# Designing a minibinder for a Rhodobacterales phage tail assembly chaperone

The target is a phage tail assembly chaperone protein (E, or 41 or 14) from Rhodobacterales, possibly a single domain of it. The site is mostly helical, with some loop residues, and mixes hydrophobic and charged side chains.

Target sequence: MDLPITISLKRPITVDGKTIDSLTFDEPTIGAQIDYAELEDELGLAEMRHALANAGASDTGPDGIPASVSMRVTQFWIEALAGLPKGAARGIKASDQMAVNTAVDAVLSVQAAGSDEAPEVGNESPAL

The starting binder has 64 residues in two helices: NELDKEIKIIRKVQRFLKRLLKNADDEIASRWIFRALLLAYAQFIFLEYLREKEEEEEEEEEEQ

The predicted pose of the binder on its target:
Amino acid sequence: MDLPITISLKRPITVDGKTIDSLTFDEPTIGAQIDYAELEDELGLAEMRHALANAGASDTGPDGIPASVSMRVTQFWIEALAGLPKGAARGIKASDQMAVNTAVDAVLSVQAAGSDEAPEVGNESPAL
Amino acid sequence: NELDKEIKIIRKVQRFLKRLLKNADDEIASRWIFRALLLAYAQFIFLEYLREKEEEEEEEEEEQ
């Protein structure tokens, strides 16, 4: 998938008094990566990750991950990749959320695949 | 019905990502897999919310 990815919104949103009818998602900046590392510390994501990796995780429910944590991480990446002010992603309507989430996932997957030192982790299975 | 299909797909995605996380052999890969899992879980929460709203609307129509 080539970057950037542009999504046309079925339901335009208002950001700072301006109507936005599309979102353009591009690769994360260094600033976004730093901000995400700070969010990981704030939310305790490393501890959750290690607990999940080491436990026989249940296939039911969130495996000890609060819903708000997952939703805050999603909001963060939507805003960071689309260049939106903090909080603006809260205005995205339900009918657009699938397309937006797919675009975010695609951008972040290209980042992983583009690293020369990263193994091709996704090649082992039909992930997404 | 379409929501049920999407929910099944995202649950399969979650299961695959959990399996990958347990098999990850370095911290960087582990962080990236977990990030993807968080996004998939948020999508699952959203799809469950939509399904619940559709069920509530159907029940209200049947009662009236």

Structures and binding effects alike are computed by a model, not measured. Each variant is built on the template, meaning the best design so far, and substitutions always refer to the binder.

## The contact face of helix 2

K22Q+L39V+F46L is predicted to bind much more weakly than the starting design. Position 22 keeps its contact with target A53, while position 46 trades target A94 for M98. V39 retains target T74 and adds V104, D105 and L108, so lost packing at that position is no explanation. Valine's poor helix propensity may matter, but no substitution is isolated.

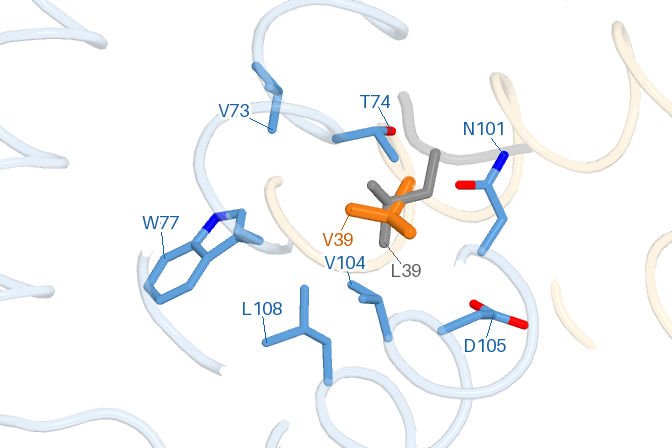
L39V among target T74, V104, D105 and L108, with the old side chain gray, the new one orange and target residues blue. Each close-up shows one of several predicted models, with close polar atoms joined by dashes; only those that persist from model to model count as bonds in the text.

E27R+F34T+L39I+Y41E also scores far below the start, and the model cannot place it reliably. In the template, binder E27 pairs with target R49, and binder F34 lies against target L45, M48, R49, L52 and I65. Charge reversal and loss of that ring are plausible costs, as is putting E41 by the target's nonpolar P62 and I65.

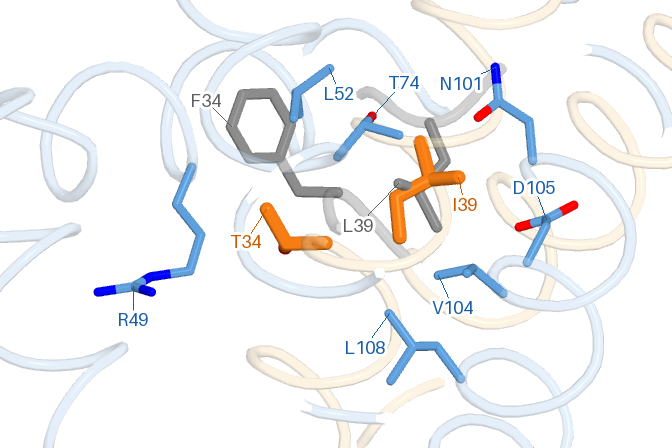
L39I and F34T, with target R49, L52, T74 and L108.

## The target loop and the central helices

L3T+Q14I+K18V is predicted to bind more tightly and becomes the template. On helix 1, I14 gains a contact with P62 in a target loop, whose ring suits a nonpolar partner. V18 gives up lysine's salt bridge to target D63 and hydrogen bond to the S58 backbone, and only grazes the target. Position 3 stays off the interface. The new packing may outweigh the lost polar contacts, though the credit cannot be divided.

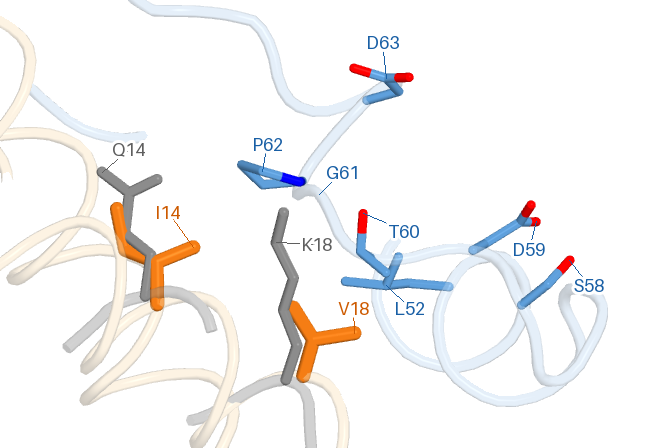
K18V and Q14I beside target L52 and the stretch from S58 to D63.

With E6H+R35I+Y41I+A42N, the modelled interaction gets stronger, and all four substitutions carry forward. I35 keeps arginine's contacts with target Y36 and W77 but drops L108 and the hydrogen bond to Q111. A compact hydrophobe plausibly suits these aromatic neighbours better than a long, charged side chain. I41 still meets target P62 and S70, N42 extends to target T74, and H6 brushes target M98.

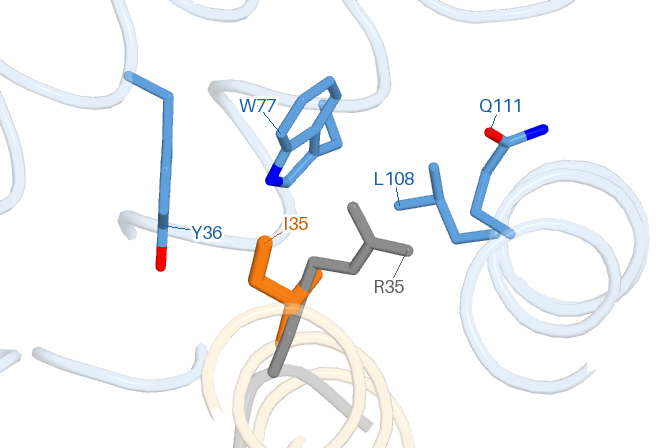
R35I with target Y36, W77, L108 and Q111.

V13R+L20R has higher predicted affinity and is the new template. Neither original residue has a steady partner on the target. R13 now forms a salt bridge with target D105 and a hydrogen bond with S109, while R20 hydrogen-bonds to the backbone of target A112. Arginine's length apparently lets helix 1 reach polar groups that short hydrophobes cannot use.

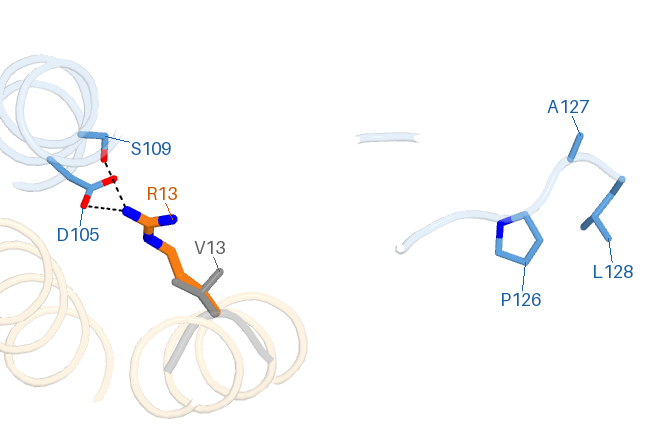
V13R with target D105, S109 and the C-terminal P126 to L128.

## The hydrophobic centre and its polar borders

E27D+L37V+L38F+Y49E is a poorer predicted binder, so the template stays. D27 keeps the salt bridge to target R49 but loses the hydrogen bond to H50. Where L38 meets target I65 and V73, F38 also reaches L45, V69 and S70, yet binder N42 loses its hydrogen bond to target T74. The larger ring may disturb the fit, or the shorter acid may be responsible.

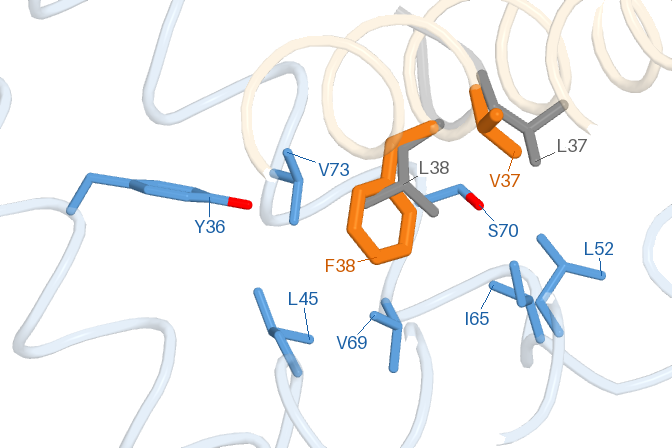
L38F and L37V among target L45, L52, I65, V69, S70 and V73.

Q43L+L50K+E63P scores below the template. Binder Q43 hydrogen-bonds to target N101, whereas leucine has no polar side-chain group and only skims M98 and N101. Binder positions 50 and 63 have no steady target contacts before or after, making the lost hydrogen bond the likeliest cause.

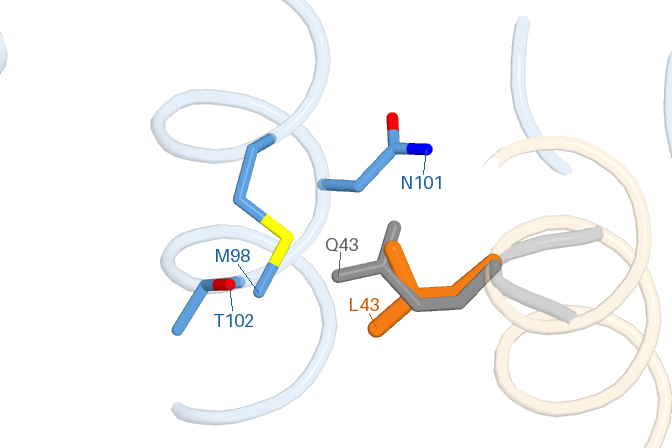
Q43L beside target M98, N101 and T102.

For E27I+Q43M, predicted affinity is lower. M43 rests against target M98 and N101 without replacing glutamine's hydrogen bond. I27 loses target R49 and H50, and binder S30 also lets go of R49. Added nonpolar contact does not seem to repay these polar losses.

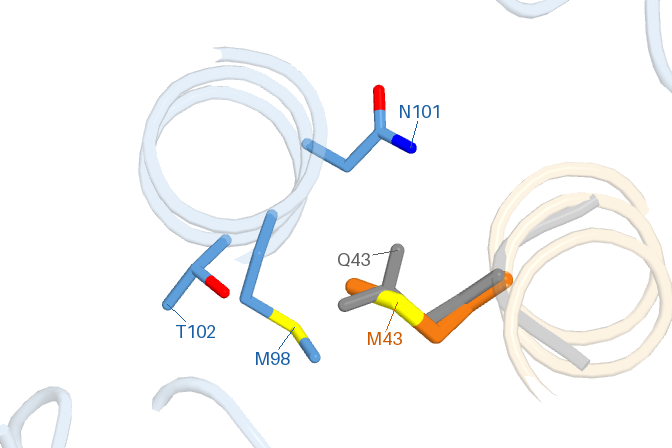
Q43M with target M98, N101 and T102.

S30R+I33V scores about level with the template and is not kept. R30 loses serine's hydrogen bond to target R49 and makes only glancing contact, while V33 settles more firmly against target A112. Either that hydrogen bond is dispensable or small packing gains offset it.

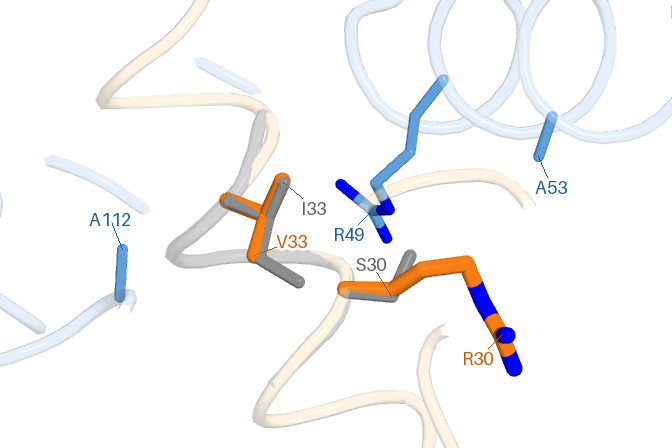
S30R and I33V with target R49, A53 and A112.

E27F+R31W+L38F+L47F is predicted to bind far more weakly, with no dependable bound structure to inspect. It removes the side chains that form salt bridges with target R49 (binder E27) and target E40 (binder R31). Losing those pairs while adding so much aromatic bulk probably spoils the fit.

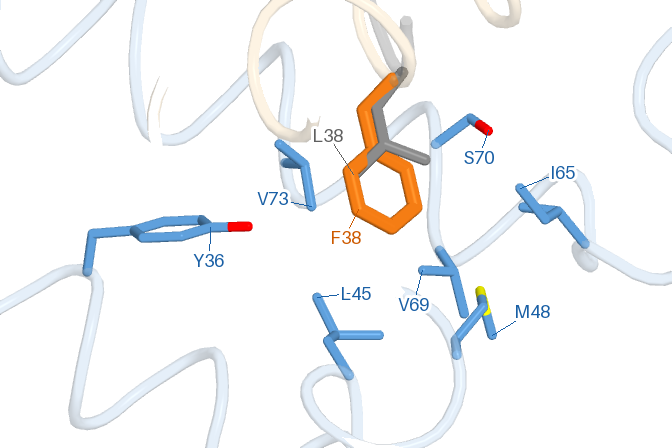
L38F surrounded by target Y36, L45, M48, I65 and V73.

With L21G+D26S+F34R+I45V, the modelled interaction gets weaker. G21 loses leucine's contacts with target R49, L52 and A53. R34 gains a salt bridge to target E40 but leaves L45, M48 and I65, and binder E27 disengages from target R49 and H50. V45 still meets target A67, and S26 has no partner. The new charge pair appears to be a poor exchange for the hydrophobic packing.

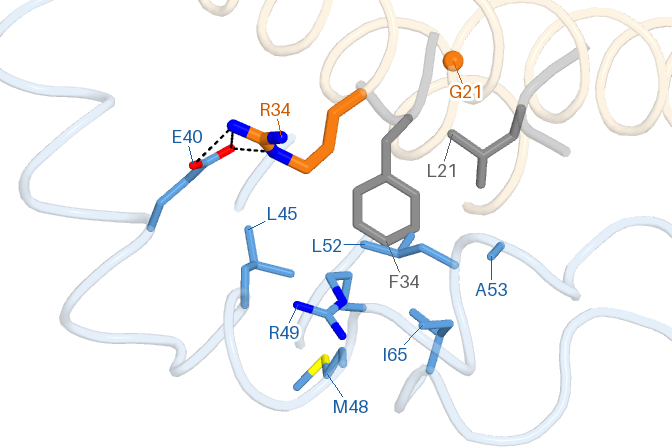
F34R and L21G with target E40, L45, M48, R49, L52 and A53.

I33V+I35Q scores below the template. Q35 stays against target Y36 and W77 and even hydrogen-bonds to W77, while V33 has no steady contact. Since I33V is tolerated alongside S30R, suspicion falls on glutamine: burying an amide can cost more in lost hydration than a hydrogen bond returns.

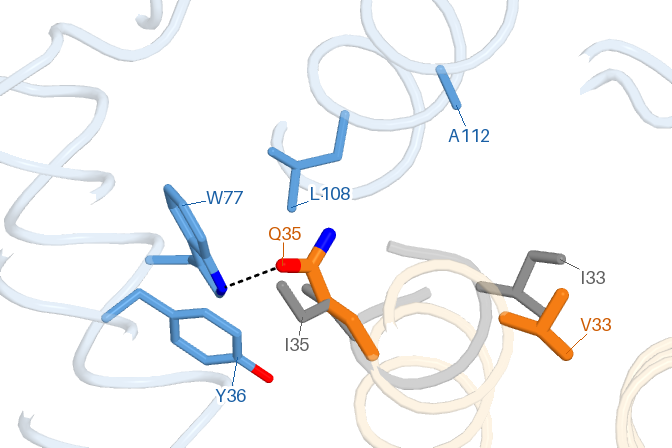
I35Q and I33V with target Y36, W77, L108 and A112.

R19H+I35L+L38F is a much poorer predicted binder. Position 19 stays out of contact, L35 trades target Y36 for L108, and F38 again spreads onto target L45, V69 and S70. Meanwhile binder R31 loses its packing against target Y36 and E40, and binder E27 its hydrogen bond to target H50. Both central substitutions remain hydrophobic, which suggests that shape matters too.

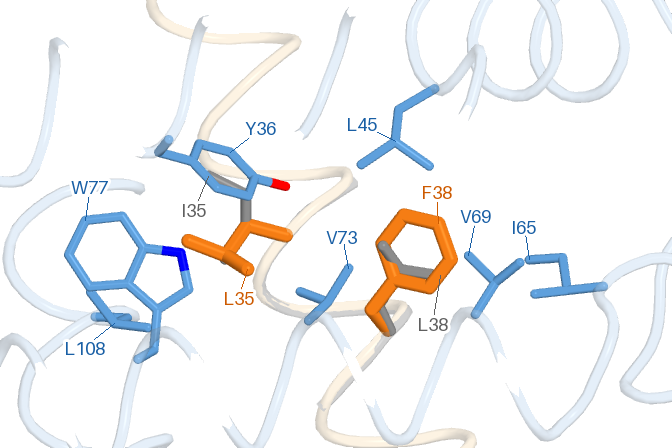
L38F and I35L among target Y36, L45, I65, V73, W77 and L108.

## Helix 1 and the rim of the site

R13T+Y49W leaves predicted affinity about the same, and the template stands. T13 loses the links to target D105 and S109, while W49 gains a contact with target A94 that tyrosine lacks. The effects may cancel, or R13 may matter less than its contacts suggest.

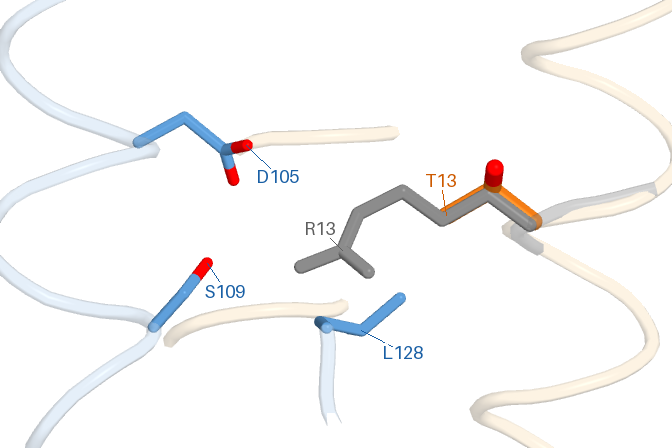
R13T with target D105, S109 and L128.

H6M+I9E+R20Q also scores level with the template and is set aside. Q20 loses the hydrogen bond to the target A112 backbone, M6 meets target M98 more lightly than histidine does, and position 9 stays free. Neither arginine from V13R+L20R therefore looks indispensable, although each is removed alongside other changes.

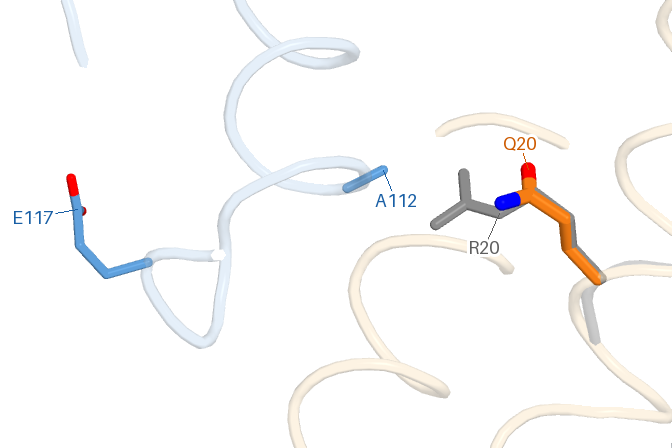
R20Q with target A112 and E117.

## Along helix 2 and its helix 1 neighbours

For I14T+V18P+I28M+I35A, predicted affinity is far lower. A35 hardly reaches target Y36 and W77, T14 loosens from target P62, and binder Q43 loses its hydrogen bond to target N101. P18 does contact target L52, but proline lacks a backbone NH and may distort helix 1. Lost packing and helix strain could both contribute.

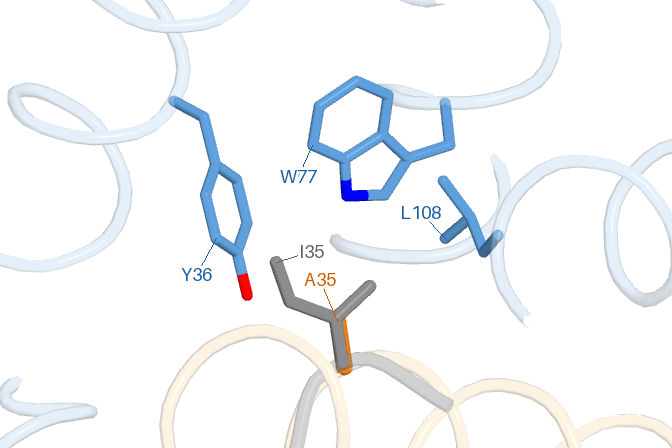
I35A with target Y36, W77 and L108.

S30G+F34D+I35K+L38Y scores far below the template, and its placement on the target is uncertain. It puts charges where binder F34 and I35 meet largely hydrophobic surface, and a bulky ring where L38 meets target I65 and V73. Any of these could be costly, as could glycine within a helix.

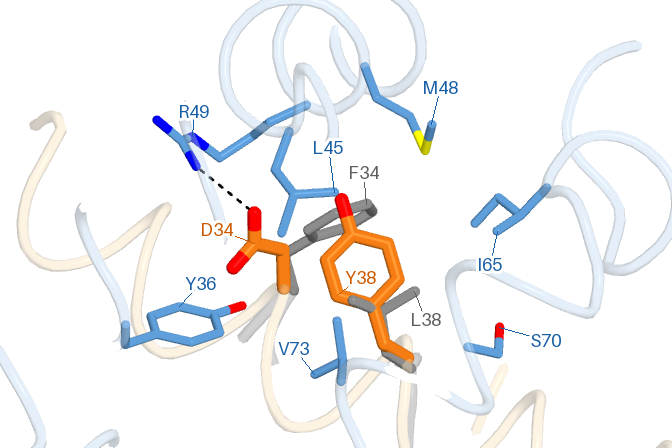
L38Y and F34D with target L45, M48, R49, I65 and V73.

With I41V+I45L, the modelled interaction is essentially unchanged, and the template is retained. V41 keeps target P62 and S70, and L45 keeps target A67. This part of the interface seems to accept modest changes in aliphatic size and branching.

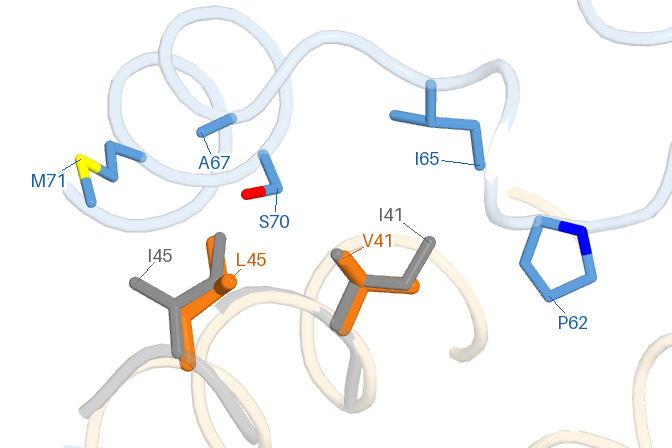
I41V and I45L with target P62, I65, A67 and S70.

H6L+R15E+A29Q is predicted to bind about as tightly as the template and is not adopted. L6 has a lighter contact with target M98, position 15 has no steady partner with either charge, and Q29 loses alanine's faint contact with target S115. These peripheral positions appear to contribute little.

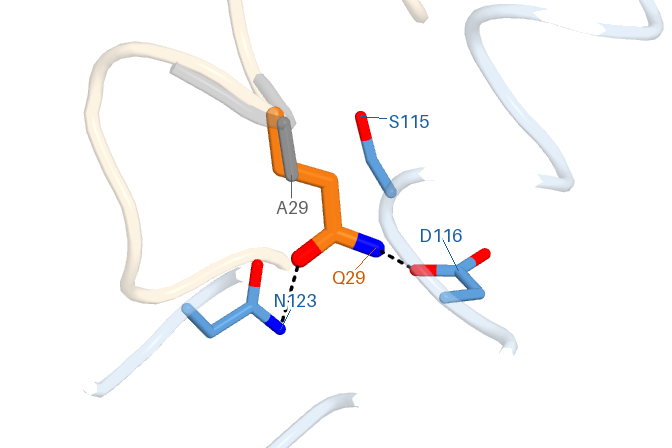
A29Q near target S115, D116 and N123.

## The whole interface

The best design is the template reached with V13R+L20R, which also carries L3T+Q14I+K18V and E6H+R35I+Y41I+A42N. It is predicted to bind far more tightly than the start, and its interface is modelled with confidence.

Final sequence: NETDKHIKIIRKRIRFLVRRLKNADDEIASRWIFIALLLAINQFIFLEYLREKEEEEEEEEEEQ

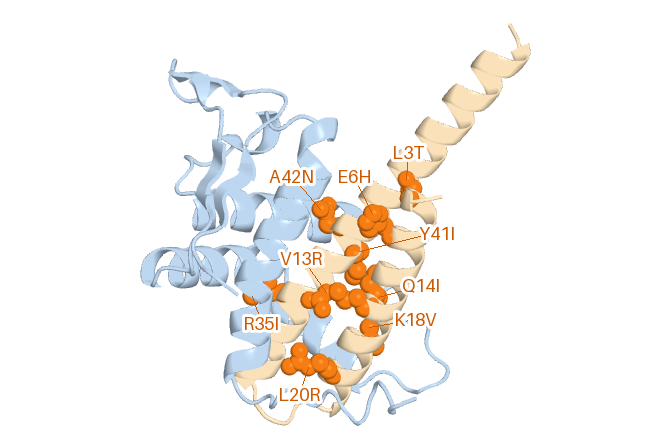
The final complex, with the target pale blue, the binder pale orange and side chains that differ from the start as orange spheres.

The predictions favor a closely fitted hydrophobic face on helix 2, although its parts are inferred from combined substitutions. Binder F34 supplies a ring for target L45, M48 and I65, and binder I35 a branched aliphatic group for target Y36 and W77. Leucine is favored at 38, against target I65 and V73, and at 39, against target T74, V104 and L108. Binder I14 and L21 extend this surface on helix 1, while positions 41 and 45 tolerate similar aliphatic residues.

Around that centre, the predictions favor matched polar partners: binder E27 with target R49 and H50, binder R31 with target E40, binder N42 with target T74, and binder Q43 with target N101. Arginines at 13 and 20 help as a pair, though each appears replaceable.

The changes to avoid, by these predictions, are polar or charged residues at 34, departures from isoleucine at 35, aromatics at 38, beta-branched residues at 39, and hydrophobes at 27 or 43. Glycine and proline within the contacting helices are also suspect.